# Designing a nanobody against a STAS domain-containing protein from Chloroflexota

Target sequence: MMKISVSQAKGRIEVTILRPHGDLDAASYTDLIAAAQEARQAGASDILLDLAGTPYMSSSGLVALQSIAALLRDEEPPDLEAGWDAIRAIKRGPEAGFQEHFKLLNPRPRVSHVLEMVGFTRFLEVHTDLEEAVASF

Starting nanobody, numbered sequentially along the chain: QVQLQESGGGLVQAGGSLRLSCKASGINFDDSVFTWYRQAPGKERELVALIIILGLRGTVDSVKGRFTISRDNVQNTVYLEMNNLKPEDTAVYYCNAFDMEANEQYWGQGTQVTVSS

Predicted complex (target, then binder):
């Protein structure tokens, strides 16, 4: 079971901060999705994911990120049987607009490289300063 | 040594079908993101399809409903099934793997697909 710290910060609006501790992989990714779902049910509409405590991210971690991004756009979650159209989001890039309600903070270099290589940085904002990230919502 | 070996290309008439294969070795297949790209003469290489895991995959709009990407983790092989082929699908098709454990990207040598009218 992955430990996930939850806190709030107020910038222009209230932002919920999720801080997973440990690798984001096949053993942990559903815990992160569940934490985001619980936050949403408790009234959160804007989530900042602090990845400073996550040294490694597997392909299951990418599933978690996309699932949370879809949740916060009120979109259907990935349909594992029918397939999810990840390519349209990635190919559109920054010109189609960033996700407004889900942003990343302080991914370590290895995780940051993964996100860049698979194209997730084209639609998810990545920040390196907590106050700037909170203010960006 | 990492190797990505594409096969299954060839000459086919419009409306026909082909199945491309990408056999991978020397990488962490289970934790790699696979992508098919294509490059037509005089054009930029373009993304066609991507698969992260079996149920997290997709194709670009221009081939949606005609192409399907899949993976076989037992055979360490990724497939691109291409149906209802059109002359504009003519290109060299490349398999790309991003090995998340190694944090490295690898390319195959490409396989030619030619669709005649």
């Amino acid at each position: 079971m992955m430990k996930i710290s939850v806190s709030q910060a107020k910038g222009r609006i209230e932002v919920t901060i999720l801080r997973p501790h440990g690798d984001l992989d096949a053993a942990s990714y559903t815990d992160l999705i569940a934490a985001a779902q619980e936050a949403r049910q408790a009234g959160a509409s804007d989530i900042l994911l602090d990845l400073a405590g996550t040294p490694y991210m597997s392909s299951s971690g990418l599933v978690a990120l996309q699932s949370i991004a879809a949740l916060l756009r009120d979109e259907e979650p990935p349909d594992l049987e029918a397939g999810w159209d990840a390519i349209r989001a990635i190919k559109r890039g920054p010109e189609a607009g960033f996700q407004e309600h889900f942003k990343l903070l302080n991914p370590r270099p290895r995780v940051s490289h993964v996100l860049e290589m698979v194209g997730f940085t084209r639609f998810l904002e990545v920040h390196t300063d907590l106050e700037e990230a909170v203010a960006s919502f | 040594q990492v190797q990505l070996q594409e096969s299954g290309g060839g000459l086919v008439q419009a409306g026909g079908s082909l199945r491309l294969s990408c056999k991978a070795s020397g990488i962490n297949f289970d934790d790699s993101v696979f992508t098919w790209y294509r490059q037509a003469p005089g054009k930029e290489r373009e993304l066609v399809a991507l698969i992260i895991i079996l149920g997290l995959r997709g194709t670009v709009d221009s081939v949606k409903g005609r192409f399907t990407i899949s993976r076989d983790n037992v055979q360490n092989t990724v497939y691109l099934e291409m149906n209802n082929l059109k002359p504009e699908d003519t290109a060299v098709y490349y398999c790309n793997a991003f090995d998340m454990e190694a944090n490295e990207q690898y390319w195959g040598q490409g396989t030619q697909v030619t669709v005649s009218s």

Every structure and binding outcome here comes from computation, not measurement.

## Round 1

Placing I52→W (CDR2) with F98→R and M100→H (CDR3) in the starting nanobody shifts predicted binding very unfavorably. I52 originally rests against target S59 and L62, F98 against H113, V114 and M117, and M100 against S58, S59 and L62. The variant has no reliable pose. Added bulk or polarity at these largely hydrophobic contacts could be responsible, so the start remains the parent sequence.

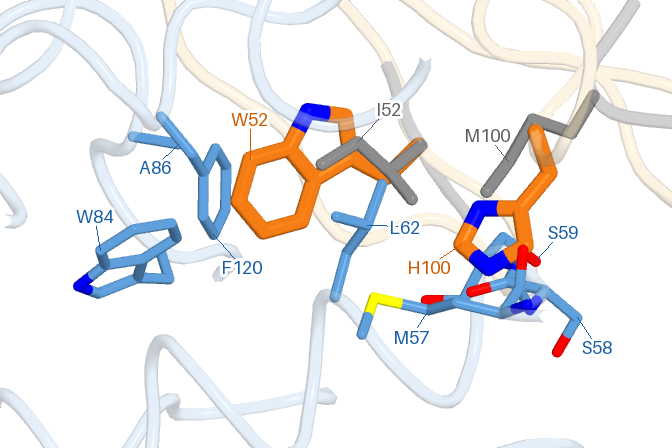
M100→H and I52→W are overlaid on the earlier pose near target S58, S59 and L62, with old side chains gray, new ones orange and target residues blue. These views use one predicted model apiece and draw its polar contacts as dashes; only those that persist from model to model count as bonds in the text.

## Round 2

With I52→M alone, the nanobody is predicted to be an inferior binder. It cannot be placed with confidence, and I52 stays. Methionine is still hydrophobic, which suggests that the spot by target S59 and L62 prefers a compact, branched shape.

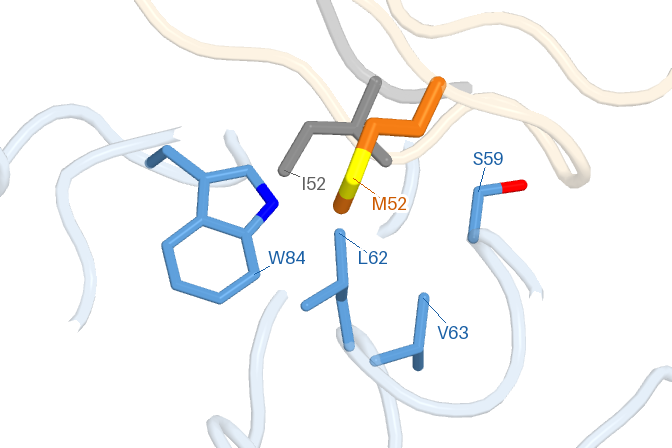
I52→M is shown with target S59, L62, V63 and W84.

## Round 3

V33→I (CDR1), I52→D and N103→D (CDR3) are together predicted to be highly detrimental, and are dropped. In the parent sequence, V33 meets target V118, while N103 only grazes R110, H113 and V114. No dependable pose emerges. A charge beside target L62 is a plausible culprit, though untested on its own.

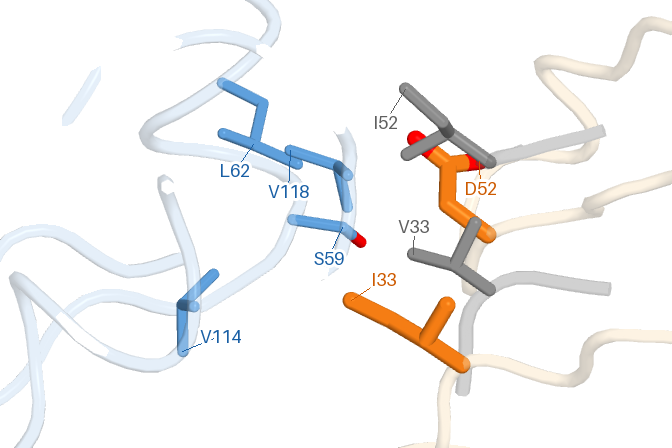
I52→D and V33→I appear near target S59, L62, V114 and V118.

## Round 4

L56→R and R57→H in CDR2 leave predicted binding about where it was. L56 lies against target V63 and W84, whereas arginine meets V63 and L80, perhaps using its hydrocarbon stem. Binder position 57 stays peripheral. Neither substitution is kept.

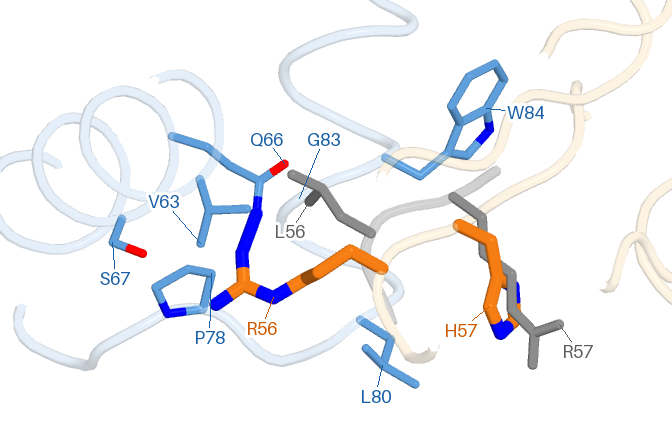
L56→R and R57→H are drawn with target V63, L80 and W84.

## Round 5

With M100→K installed, the nanobody is expected to be a far inferior binder. Its placement becomes uncertain, so M100 stays. Lysine has a similar reach, but its charge probably suits the sheltered spot by target S58, S59 and L62 poorly.

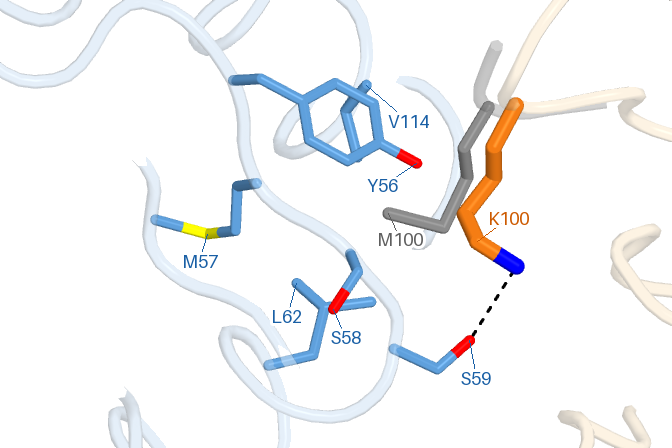
M100→K is shown among target S58, S59, L62 and V114.

## Round 6

R57→N with G58→L in CDR2 is likely about neutral for binding. Both positions start at the fringe, near target W84. In a shifted pose, N57 makes a backbone hydrogen bond to target Q66, and L58 meets Q66, E95, F120 and F123. However, binder D31 loses its hydrogen bonds to target Y56 and the S59 backbone, and I52 leaves S59. Gains and losses seem to cancel, and the parent sequence stands.

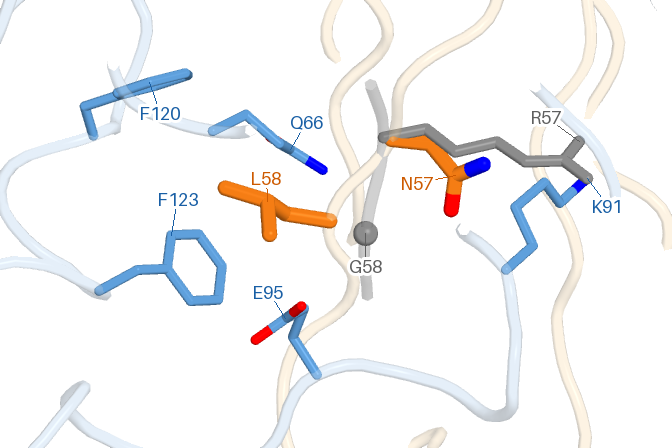
R57→N and G58→L appear near target Q66, E95, F120 and F123, with the old binder overlaid on the new pose.

## Round 7

F98→M and A102→L in CDR3 shift predicted binding unfavorably and are discarded. There is no trustworthy pose to inspect. A102 hardly reaches target R110, so I suspect the loss of the aromatic ring against target H113, V114 and M117, although leucine could contribute.

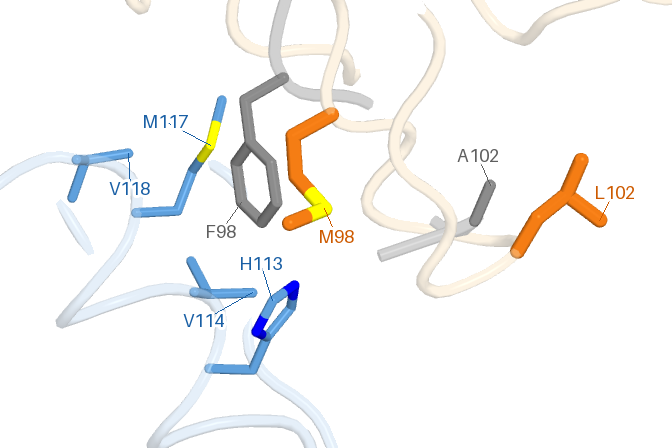
F98→M and A102→L are shown with target H113, V114, M117 and V118.

## Round 8

With D31→A (CDR1) and F98→I, the model predicts a much poorer binder, without a credible pose. Alanine cannot make D31's side-chain hydrogen bonds to target Y56 and S59, and isoleucine lacks F98's flat face for the helix carrying target H113 and M117. Either loss could matter, and both original residues stay.

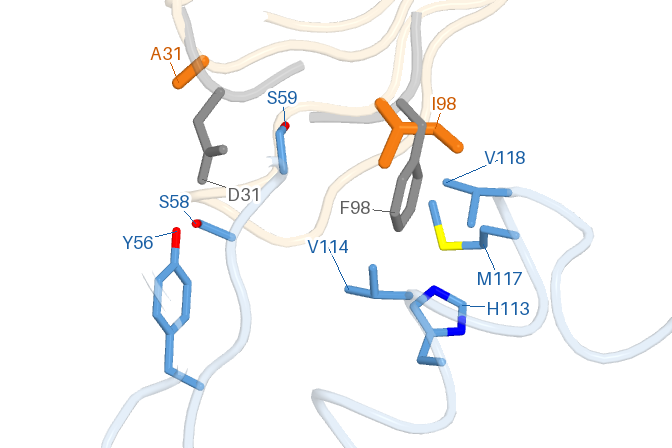
F98→I and D31→A are drawn with target Y56, S59, H113 and M117.

## Round 9

L50→V, G55→E and T59→K, all in CDR2, are likely detrimental to binding and are not kept. L50 and T59 only brush target I87, and G55 skirts the loop around target L80 and W84. The variant's pose is unresolved, and such marginal contacts do not explain the decline.

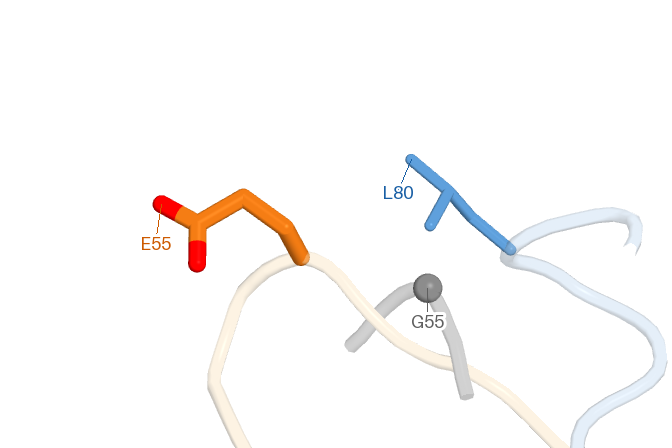
G55→E is shown beside target L80.

## Round 10

M100→L, E101→Q and N103→Y in CDR3 shift predicted binding favorably. L100 keeps target S58 and S59, trades L62 for V114, and adds a backbone hydrogen bond to R110. Q101 retains its own backbone bond to target R110 and gains contact with Y56. Where N103 was barely engaged, tyrosine lies against target R110 and H113 and hydrogen-bonds to H113.

Binder framework K64 also no longer sits near the like charge of target R88. The credit cannot be divided, and all three substitutions enter the parent sequence.

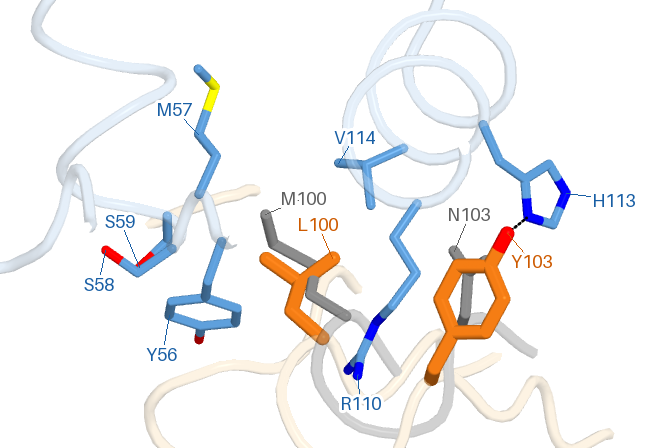
M100→L and N103→Y appear with target S58, S59, R110, H113 and V114.

## Round 11

With R57→K, Q101→E and Y103→F installed, the binder is predicted to be inferior. Binder position 57 loses the backbone hydrogen bonds it makes to target W84 and A86 in the parent sequence, and position 101 loses target Y56. F103 still meets target R110 and H113 but has no hydroxyl to bond with H113. Hydrophobic contacts rearrange elsewhere, apparently without compensating, and the set is dropped.

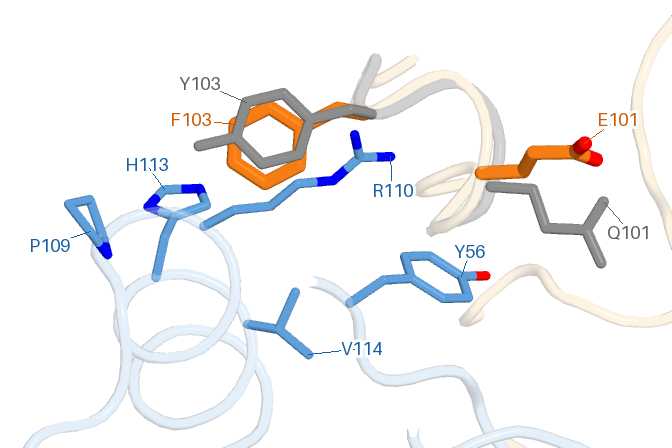
Y103→F and Q101→E are shown with target Y56, R110 and H113.

## Round 12

I52→V is likely beneficial for binding, and it joins the parent sequence. Valine keeps target S59 but gives up L62. Elsewhere, binder V33, I53 and F98 gain target M117, S59 and H113 respectively, while D31, L56 and F98 lose S58, V63 and V114. My inference is that a smaller branched side chain lets the surrounding loops settle better.

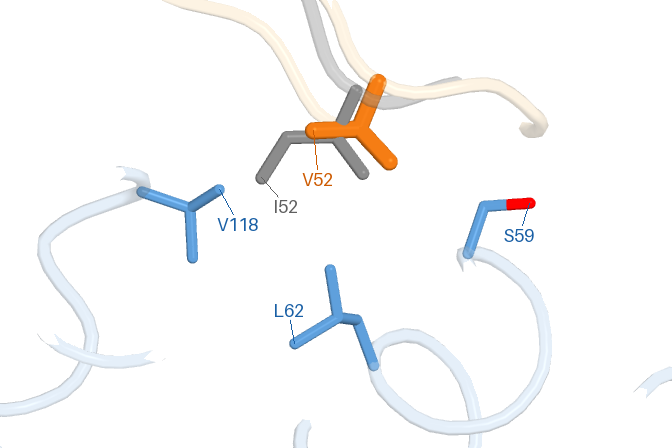
I52→V appears near target S59, L62 and V118, with the old binder overlaid on the new pose.

## Round 13

V52→I with Y103→F shifts predicted binding sharply for the worse, and both are dropped. Isoleucine reaches target L62 and V118 as well as S59, but binder I53 loses S59, and F103 lacks the hydrogen bond to target H113. Undoing round 12 probably explains some of the decline, with the missing hydroxyl possibly adding to it.

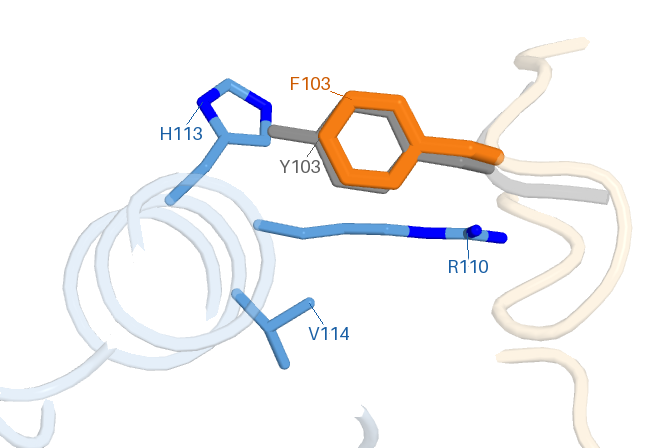
Y103→F is drawn with target R110, H113 and V114.

## Round 14

With D31→T, L54→D (CDR2) and Y103→F, the nanobody is expected to be a far weaker binder. No convincing pose is found, and the parent sequence stands. The substitutions alter D31's hydrogen-bonding group at target S59, put a charge where L54 touches target V63, and remove the hydroxyl that bonds to target H113. Any of these could hurt.

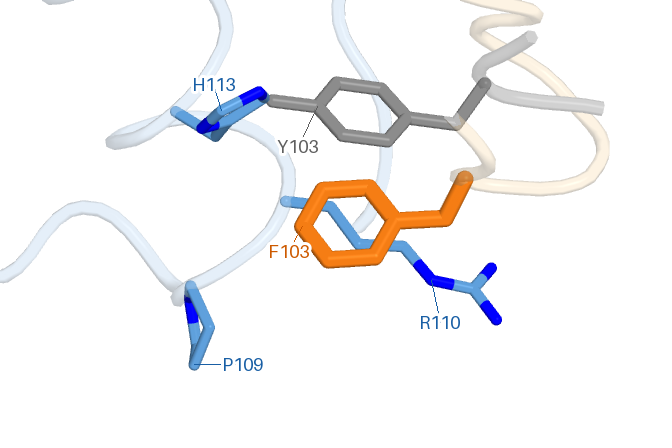
Y103→F is shown near target P109, R110 and H113.

## Round 15

L50→F is predicted to be strongly detrimental. Leucine sits against target W84 and I87, whereas phenylalanine meets F120 in a shifted pose. Binder L56 gains target L62 and Q66, but V33 loses M117 and I53 loses S59. The ring seems too bulky for the original arrangement, so L50 stays.

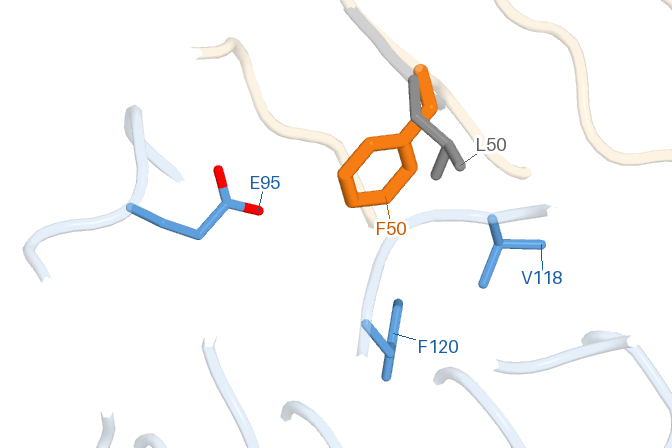
L50→F appears near target E95, V118 and F120, with the old binder overlaid on the new pose.

## Round 16

D31→N and Q101→R shift predicted binding favorably, and both are kept. N31 preserves the hydrogen bonds to target S59 and its backbone, and regains the Y56 bond and S58 contact seen at the start. Q101 only skims target Y56 in the parent sequence, while arginine rests against it and forms a salt bridge with D23. Both changes plausibly suit this acidic edge, but neither is tested alone.

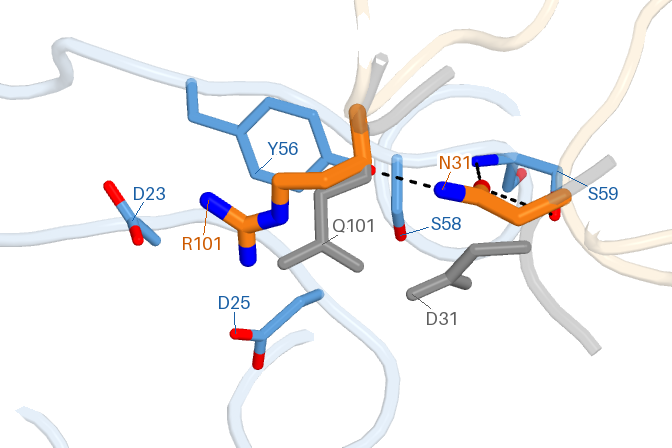
D31→N and Q101→R are shown with target D23, Y56, S58 and S59.

## What this target wants

The best design comes from round 16 and carries D31→N, I52→V, M100→L, E101→R and N103→Y. It is predicted to bind far better than the start, with a confidently modelled interface.

Final sequence: QVQLQESGGGLVQAGGSLRLSCKASGINFDNSVFTWYRQAPGKERELVALIVILGLRGTVDSVKGRFTISRDNVQNTVYLEMNNLKPEDTAVYYCNAFDLRAYEQYWGQGTQVTVSS

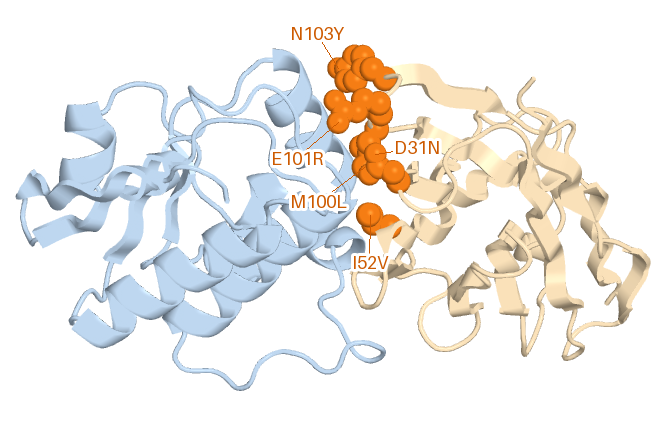
The final complex shows the target in pale blue and the binder in pale orange, with side chains that differ from the start as orange spheres.

Around target Y56, S58 and S59, the predictions favor a hydrogen-bonding side chain at binder position 31, a small branched one at 52 and an uncharged hydrophobic one at 100. Along the helix from target R110 to V118, they favor binder V33, an aromatic F98 and a Y103 whose hydroxyl reaches H113.

Aliphatic binder residues L47, L50, I53 and L56 cover the hydrophobic surface formed by target L62, V63, W84, I87 and F120. At the edges, binder R101 and R57 pair with target D23 and E81, though position 57 tolerates some change in the earlier rounds.

The predictions argue against enlarging binder positions 50 or 52 and against lysine at 100. With less certainty, because other substitutions came along, they also disfavor acidic residues at 52 or 54, alanine or threonine at 31, replacing F98, and removing Y103's hydroxyl.